Side-chain variants of a minibinder against a gammaproteobacterial glutaredoxin

A cysteine in a surface loop, with arginines and small polar residues around it, marked the site addressed on the target, a glutaredoxin family protein from Gammaproteobacteria. The binder was an 81-residue miniprotein. All structures and effects described here came from computation, and none was measured experimentally.

Target sequence: MLRVYGIKNCDTVKKSLKWLDKNEVAYEFIDVRQQPLQKETVSGWLQKLPAESLLNKRSTSWRNLSDEQKSVVDANAIAELVAEQPTLFKRPLVESGQAVHCGFNEKLWSERYL

Starting binder: QNILDDLGNRDLTIYEFLRILRRNGLDVSKKQLEQIIDNHGFDYSDIYWDKNIKDPDTGKAATVIRSKAFKRLVERVIASQ

The two are predicted to dock like this:
Amino acid sequence: MLRVYGIKNCDTVKKSLKWLDKNEVAYEFIDVRQQPLQKETVSGWLQKLPAESLLNKRSTSWRNLSDEQKSVVDANAIAELVAEQPTLFKRPLVESGQAVHCGFNEKLWSERYL
Amino acid sequence: QNILDDLGNRDLTIYEFLRILRRNGLDVSKKQLEQIIDNHGFDYSDIYWDKNIKDPDTGKAATVIRSKAFKRLVERVIASQ
Repeated sequence: MLRVYGIKNCDTVKKSLKWLDKNEVAYEFIDVRQQPLQKETVSGWLQKLPAESLLNKRSTSWRNLSDEQKSVVDANAIAELVAEQPTLFKRPLVESGQAVHCGFNEKLWSERYL
Repeated sequence: QNILDDLGNRDLTIYEFLRILRRNGLDVSKKQLEQIIDNHGFDYSDIYWDKNIKDPDTGKAATVIRSKAFKRLVERVIASQ
């Protein structure tokens, strides 16, 4: 069973969940606007993904960070920023056993989950 | 519908976009619009930052909304009211 983190109203997240439903892939969806992320959860992701794979630098939340915040390399500090501002992570984030991945790609998801 | 005609077909800064929304009865703050942009996953295909235009609030390059994104963004703003 997959654990899928995102924002319910995000267009890519909606597309991802429709794909999982259509292909009958079991998942739990966690809407991070209703169930706030814990720093510890994000820290766990960073043990399995590099920060550059996780961070959504295309967001206005990233753009509005100070230069000091953008230069942070410490995993604990990054986890704190992301937990406070969840649009900073690429959506959806999927936990599949011990693996963690970001983003929706129909071809990759077919290979991984089907 | 009248909002889309008023927006036109050229890319607009976020301030120009907000001014037109307000003129058409949609009074949304810059912060609220940025949150809508982020929550719905608008990206570089929809917005960009123009180094030649300074954002008066941040001193950084201004956010520019691509004209092709107007309809989708207006729909999300209306839905958020």

In the starting model, the binder's third helix presented Glu34, Asp38, Asn39 and His40 to the target, while the following loop and strand reached target Arg58 and Arg63. Each candidate was made from the template, meaning the best design up to that point.

The first candidate combined His40→Gln with Asp43→Glu, and computed binding went up. Gln40 kept the histidine's hydrogen bonds to the backbone of target Asn9 and Asp11 and added one to the Asp11 side chain. In the loop, Glu43 exchanged a salt bridge with target Arg58 for one with Arg91 and reached Asn56. Either edit may have been responsible, and both entered the template.

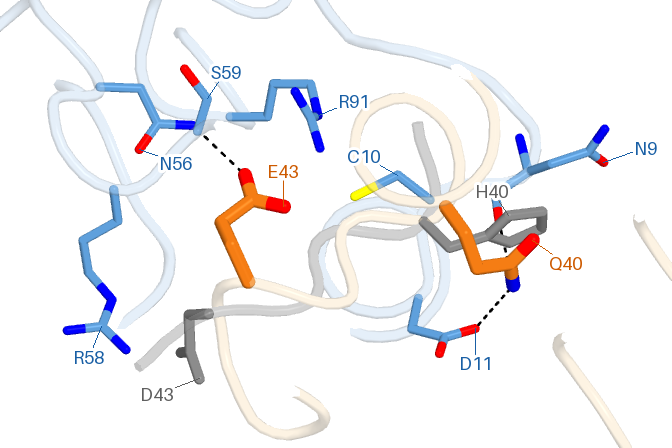
His40→Gln and Asp43→Glu near target Asn9, Asp11, Arg58 and Arg91, with old side chains gray, new ones orange and target residues blue. Only one of the repeated predictions is pictured each time, with dashes for its possible hydrogen bonds; the text follows the consensus of the predictions, so the two can differ.

With Glu43→Asp and Trp49→Phe, computed binding went down sharply. Glu43 had paired with target Arg91, and Trp49, on the first strand, had rested against target Arg63. The variant could not be placed reliably, leaving the cost of each smaller side chain unresolved.

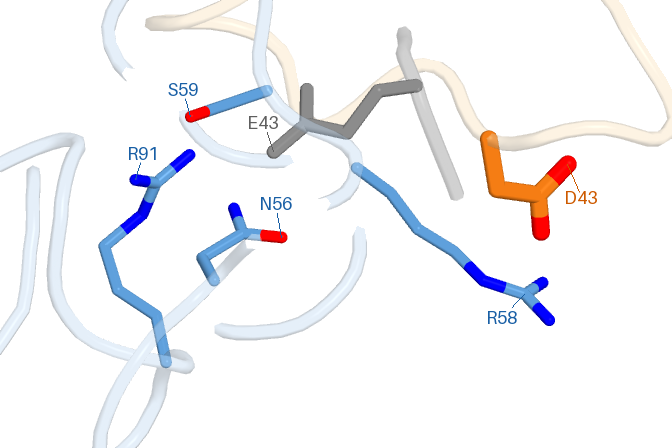
Glu43→Asp beside target Asn56, Arg58, Ser59 and Arg91.

Tyr44→Glu and Ala61→Gly together lowered computed binding. Loop residue 44 traded a hydrogen bond to the backbone of target Arg91 for a salt bridge with Arg58, while its neighbour Glu43 lost several contacts. Gly61 lacked alanine's backbone hydrogen bond to target Arg63, perhaps because glycine loosened the second strand.

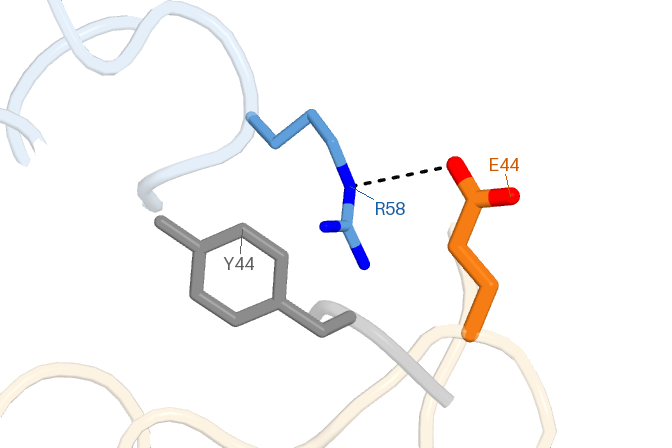
Tyr44→Glu beside target Arg58, with the old binder superimposed on the new pose.

Glu34→Leu with Arg72→Tyr sent computed binding far down. Glu34 had hydrogen-bonded to target Thr60 and Asn64, and Arg72, on the fourth helix, had paired with target Asp11. No dependable complex emerged, but leucine has no polar side-chain group and tyrosine no positive charge.

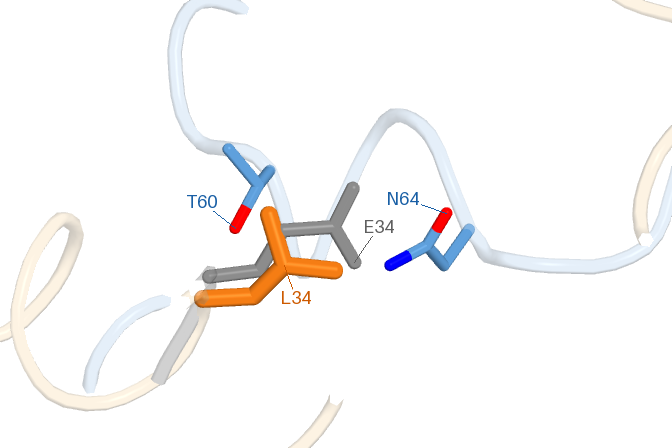
Glu34→Leu near target Thr60 and Asn64.

The next candidate carried Glu34→Gln and Lys60→Glu, and computed binding fell steeply. Glutamine could in principle still bond to target Asn64, and reversing the charge at loop position 60 might have eased repulsion from target Lys70. The old contacts thus did not explain the loss, and the new ones were uncertain.

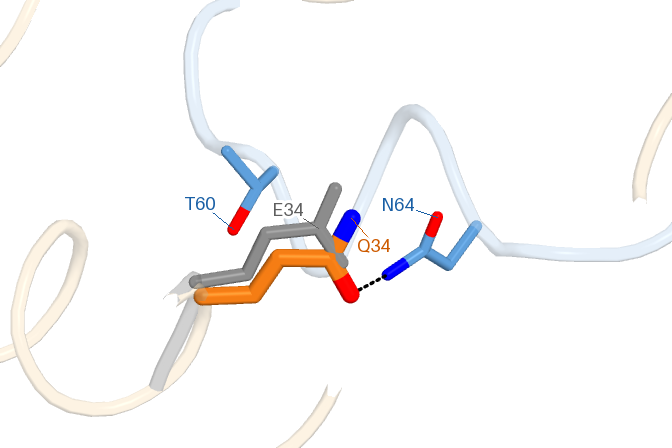
Glu34→Gln near target Thr60 and Asn64.

Pairing Glu34→Tyr with Ala61→Gly also produced a large drop in computed binding. The binder's position was unresolved. A bulky ring may have fitted poorly beside target Thr60 and Asn64, although glycine could again have cost the bond to target Arg63.

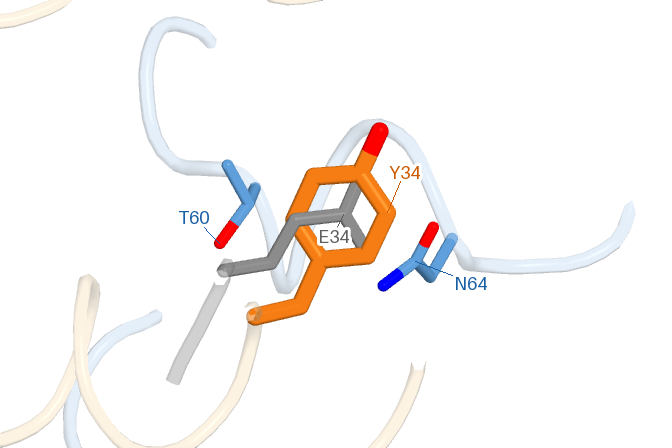
Glu34→Tyr near target Thr60 and Asn64.

After Asn39→Leu and Gln40→Tyr, computed binding went down. Leu39 lay against target Ile7 and Arg33 without asparagine's hydrogen bond to the arginine. Tyr40 leaned on target Asn9 and kept only the backbone bond to Asp11. Added nonpolar contact appeared a poor substitute for hydrogen bonding here.

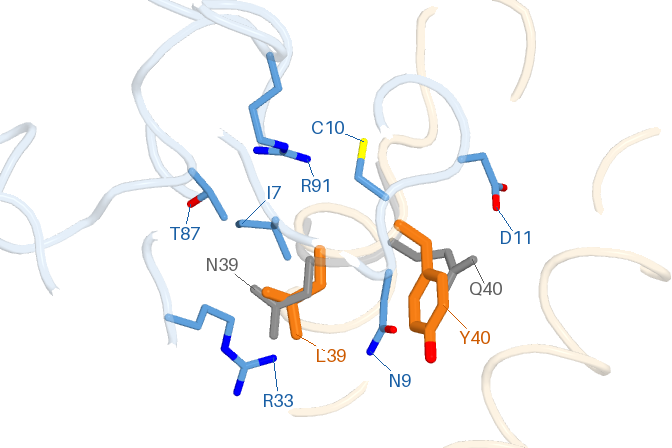
Asn39→Leu and Gln40→Tyr among target Ile7, Asn9, Asp11 and Arg33.

Glu43→Ser and Trp49→Tyr reduced computed binding greatly. No trustworthy arrangement was found. Serine was probably too short for glutamate's contacts with target Asn56 and Arg91, and tyrosine offered target Arg63 a smaller ring, but these effects could not be separated.

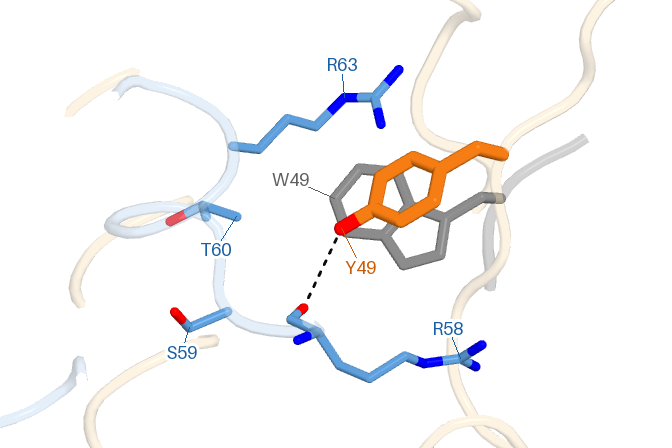
Trp49→Tyr beside target Arg58, Ser59, Thr60 and Arg63.

For Gln40→Leu with Arg72→His, computed binding declined. Both original side chains had engaged target Asp11. Although the new geometry was doubtful, a hydrocarbon and a short, mostly neutral histidine would be expected to serve that carboxylate less well.

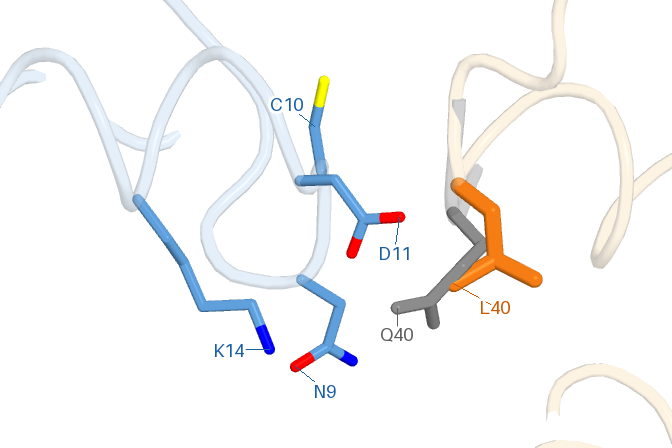
Gln40→Leu near target Asn9, Cys10, Asp11 and Lys14.

Glu34→Val and Arg72→Lys brought computed binding down a long way. The complex could not be modelled with confidence. Since lysine preserved the charge that had faced target Asp11, suspicion fell more on valine, which suits helices poorly and has no side-chain group to bond with target Asn64.

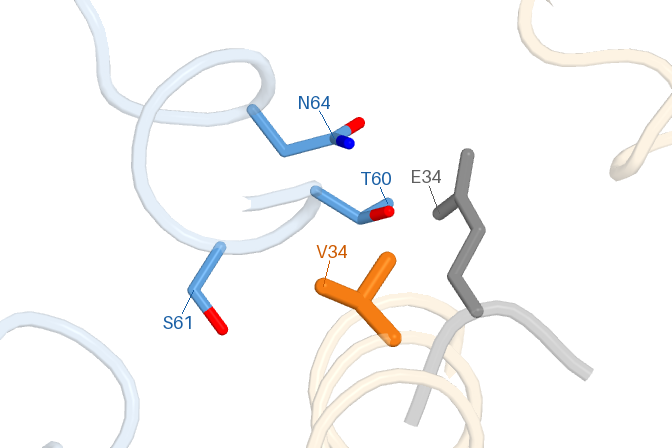
Glu34→Val near target Thr60, Ser61 and Asn64.

When Asn39→Asp was combined with Glu43→Asp, computed binding went up. Asp39 turned the hydrogen bond with target Arg33 into a salt bridge, settled against Ile7, and made backbone hydrogen bonds to Cys10 and Arg91. Residue 43, restored to its starting identity, lost all persistent contact, which suggested that the gain came from position 39. This candidate became the template.

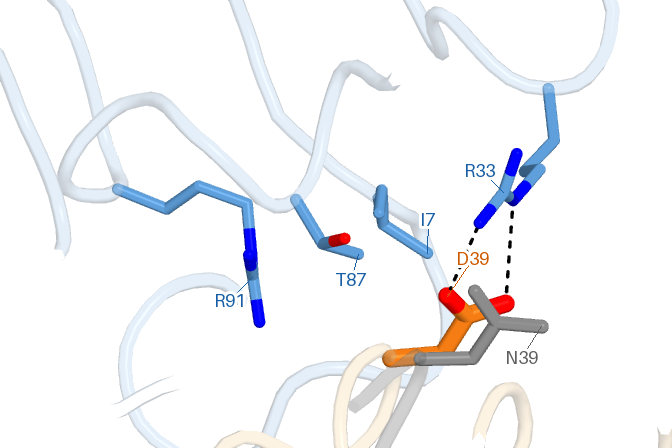
Asn39→Asp among target Ile7, Arg33, Thr87 and Arg91.

Asp38→Val with Arg76→Tyr caused a steep fall in computed binding. Asp38 had hydrogen-bonded to the backbone of target Thr60 and Ser61, as carboxylates often do at the start of a helix, whereas Arg76, on the binder's fourth helix, had only grazed target Asn9. Losing the aspartate seemed the likelier cause, though the variant had no reliable placement.

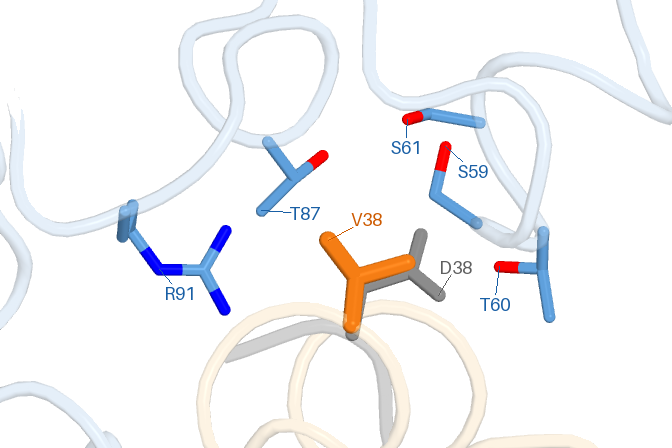
Asp38→Val near target Ser59, Thr60, Ser61, Thr87 and Arg91, with the variant superimposed on the template's pose.

With Gln40→Glu and Lys60→Asp, computed binding went down. Glu40 kept the backbone bond to target Asp11 but brought a negative charge beside it. Asp60 gained a salt bridge with target Arg63 while giving up lysine's bonds to the backbone of Arg63 and Leu65. Repulsion, the lost bonds or both may have outweighed the new pairing.

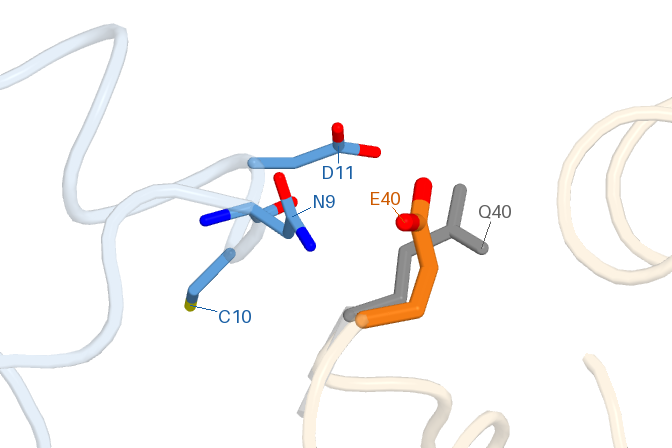
Gln40→Glu near target Asn9, Cys10 and Asp11.

Asp39→Ile and Arg76→Ile cut computed binding severely. The new contacts could not be established, but isoleucine could not reproduce the salt bridge to target Arg33, plausibly a greater loss than Arg76's slight contact with target Asn9.

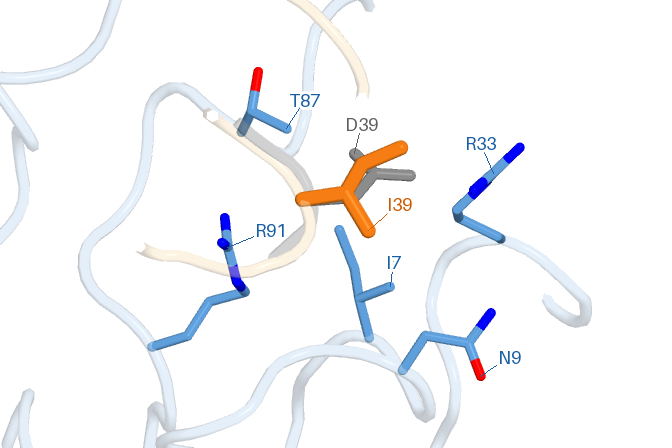
Asp39→Ile among target Ile7, Asn9, Arg33, Thr87 and Arg91.

Tyr44→Glu, this time with Thr63→Leu, raised computed binding. Glu44 replaced tyrosine's packing against target Arg58 with a salt bridge. On the second strand, Leu63 just brushed target Thr60, where threonine had made no lasting contact. Both edits were carried forward. The earlier decline with Glu44 may therefore have reflected the accompanying Gly61 or the Glu43 then beside it.

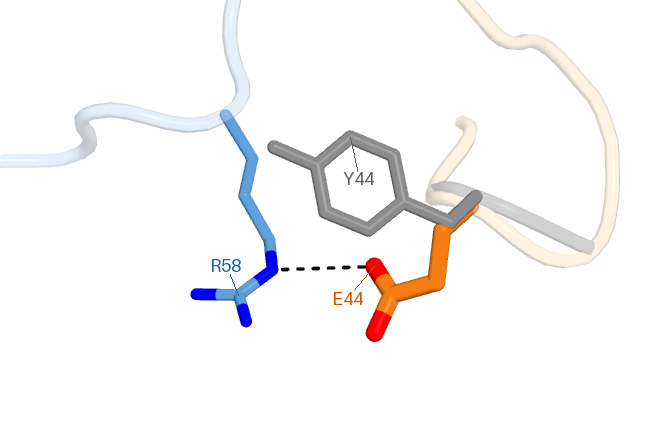
Tyr44→Glu beside target Arg58.

The candidate bearing Glu44→Phe and Trp49→Tyr showed lower computed binding. Phe44 still lay against target Arg58 but could not pair with its charge. Tyr49 retained tryptophan's contact with target Arg63 and lost that with Thr60. Either loss could have contributed.

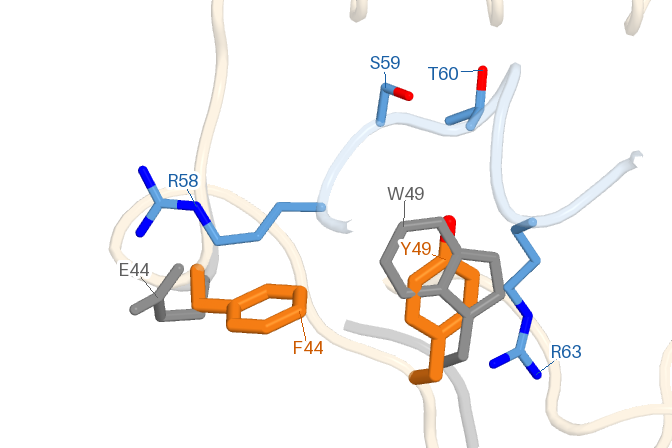
Glu44→Phe and Trp49→Tyr beside target Arg58, Ser59, Thr60 and Arg63.

Glu44→Pro with Leu63→Glu drove computed binding far down. Binder Glu63 formed a salt bridge with target Arg63, but Pro44 scarcely reached target Arg58. Exchanging one ion pair for another did not explain so large a loss, and proline may also have strained the loop.

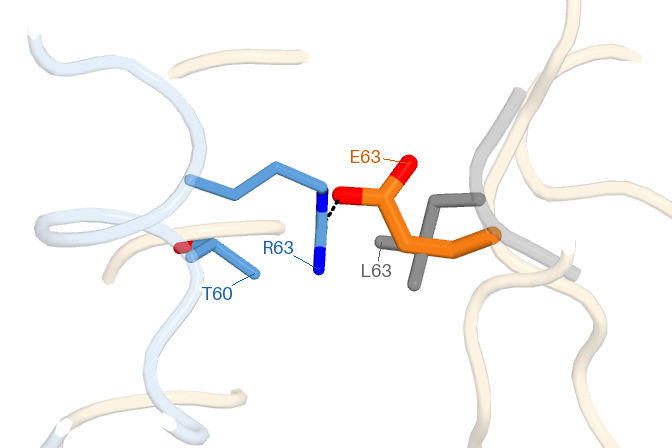
Binder Leu63→Glu beside target Thr60 and Arg63.

Following Asp27→Tyr and Arg76→Tyr, computed binding went down. Loop position 27 had no stable contact in either form. Arg76 had hydrogen-bonded to target Asn9 in this template, whereas Tyr76 merely skimmed target Asp11. Binder Asp39 and Gln40 also lost hydrogen bonds to target Cys10 and Asp11, respectively, suggesting a wider disturbance.

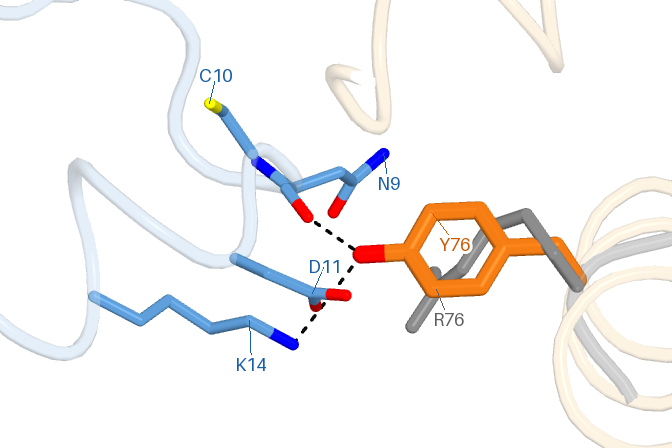
Arg76→Tyr near target Asn9, Cys10, Asp11 and Lys14.

The best design overall differed from the start by Asn39→Asp, His40→Gln, Tyr44→Glu and Thr63→Leu. Its computed binding was far stronger, and its interface was predicted with confidence.

Final binder: QNILDDLGNRDLTIYEFLRILRRNGLDVSKKQLEQIIDDQGFDESDIYWDKNIKDPDTGKAALVIRSKAFKRLVERVIASQ

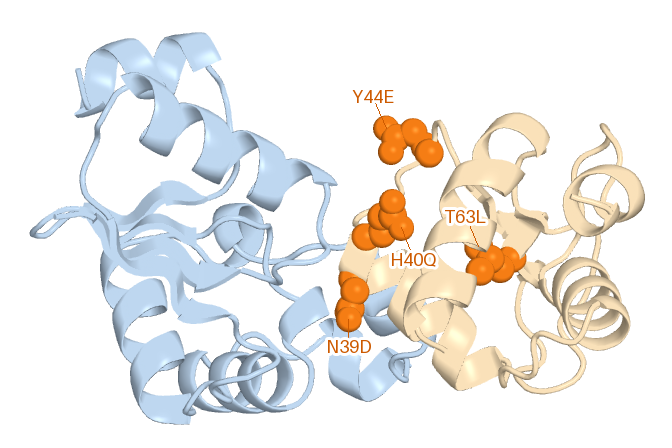
The final complex, with the target pale blue, the binder pale orange and side chains that differ from the start as orange spheres.

Taken together, the predictions favored an acidic, hydrogen-bonding face on the binder. Glu34 met target Thr60 and Asn64, Asp38 held target Thr60 and Ser61, and Asp39 and Glu44 paired with target Arg33 and Arg58, respectively. Opposite target Asp11, the preference was for a neutral hydrogen-bond donor, Gln40. The broad ring of Trp49 covered target Thr60 and Arg63, and Arg76 bonded to target Asn9.

Because edits came in pairs, these individual preferences remained inferences. With that caution, the predictions argued against replacing Glu34, placing hydrophobic residues at binder positions 38 to 40, setting an acid beside target Asp11, shrinking Trp49, or introducing proline at 44 or glycine at 61. A new salt bridge to a target arginine did not by itself ensure stronger computed binding.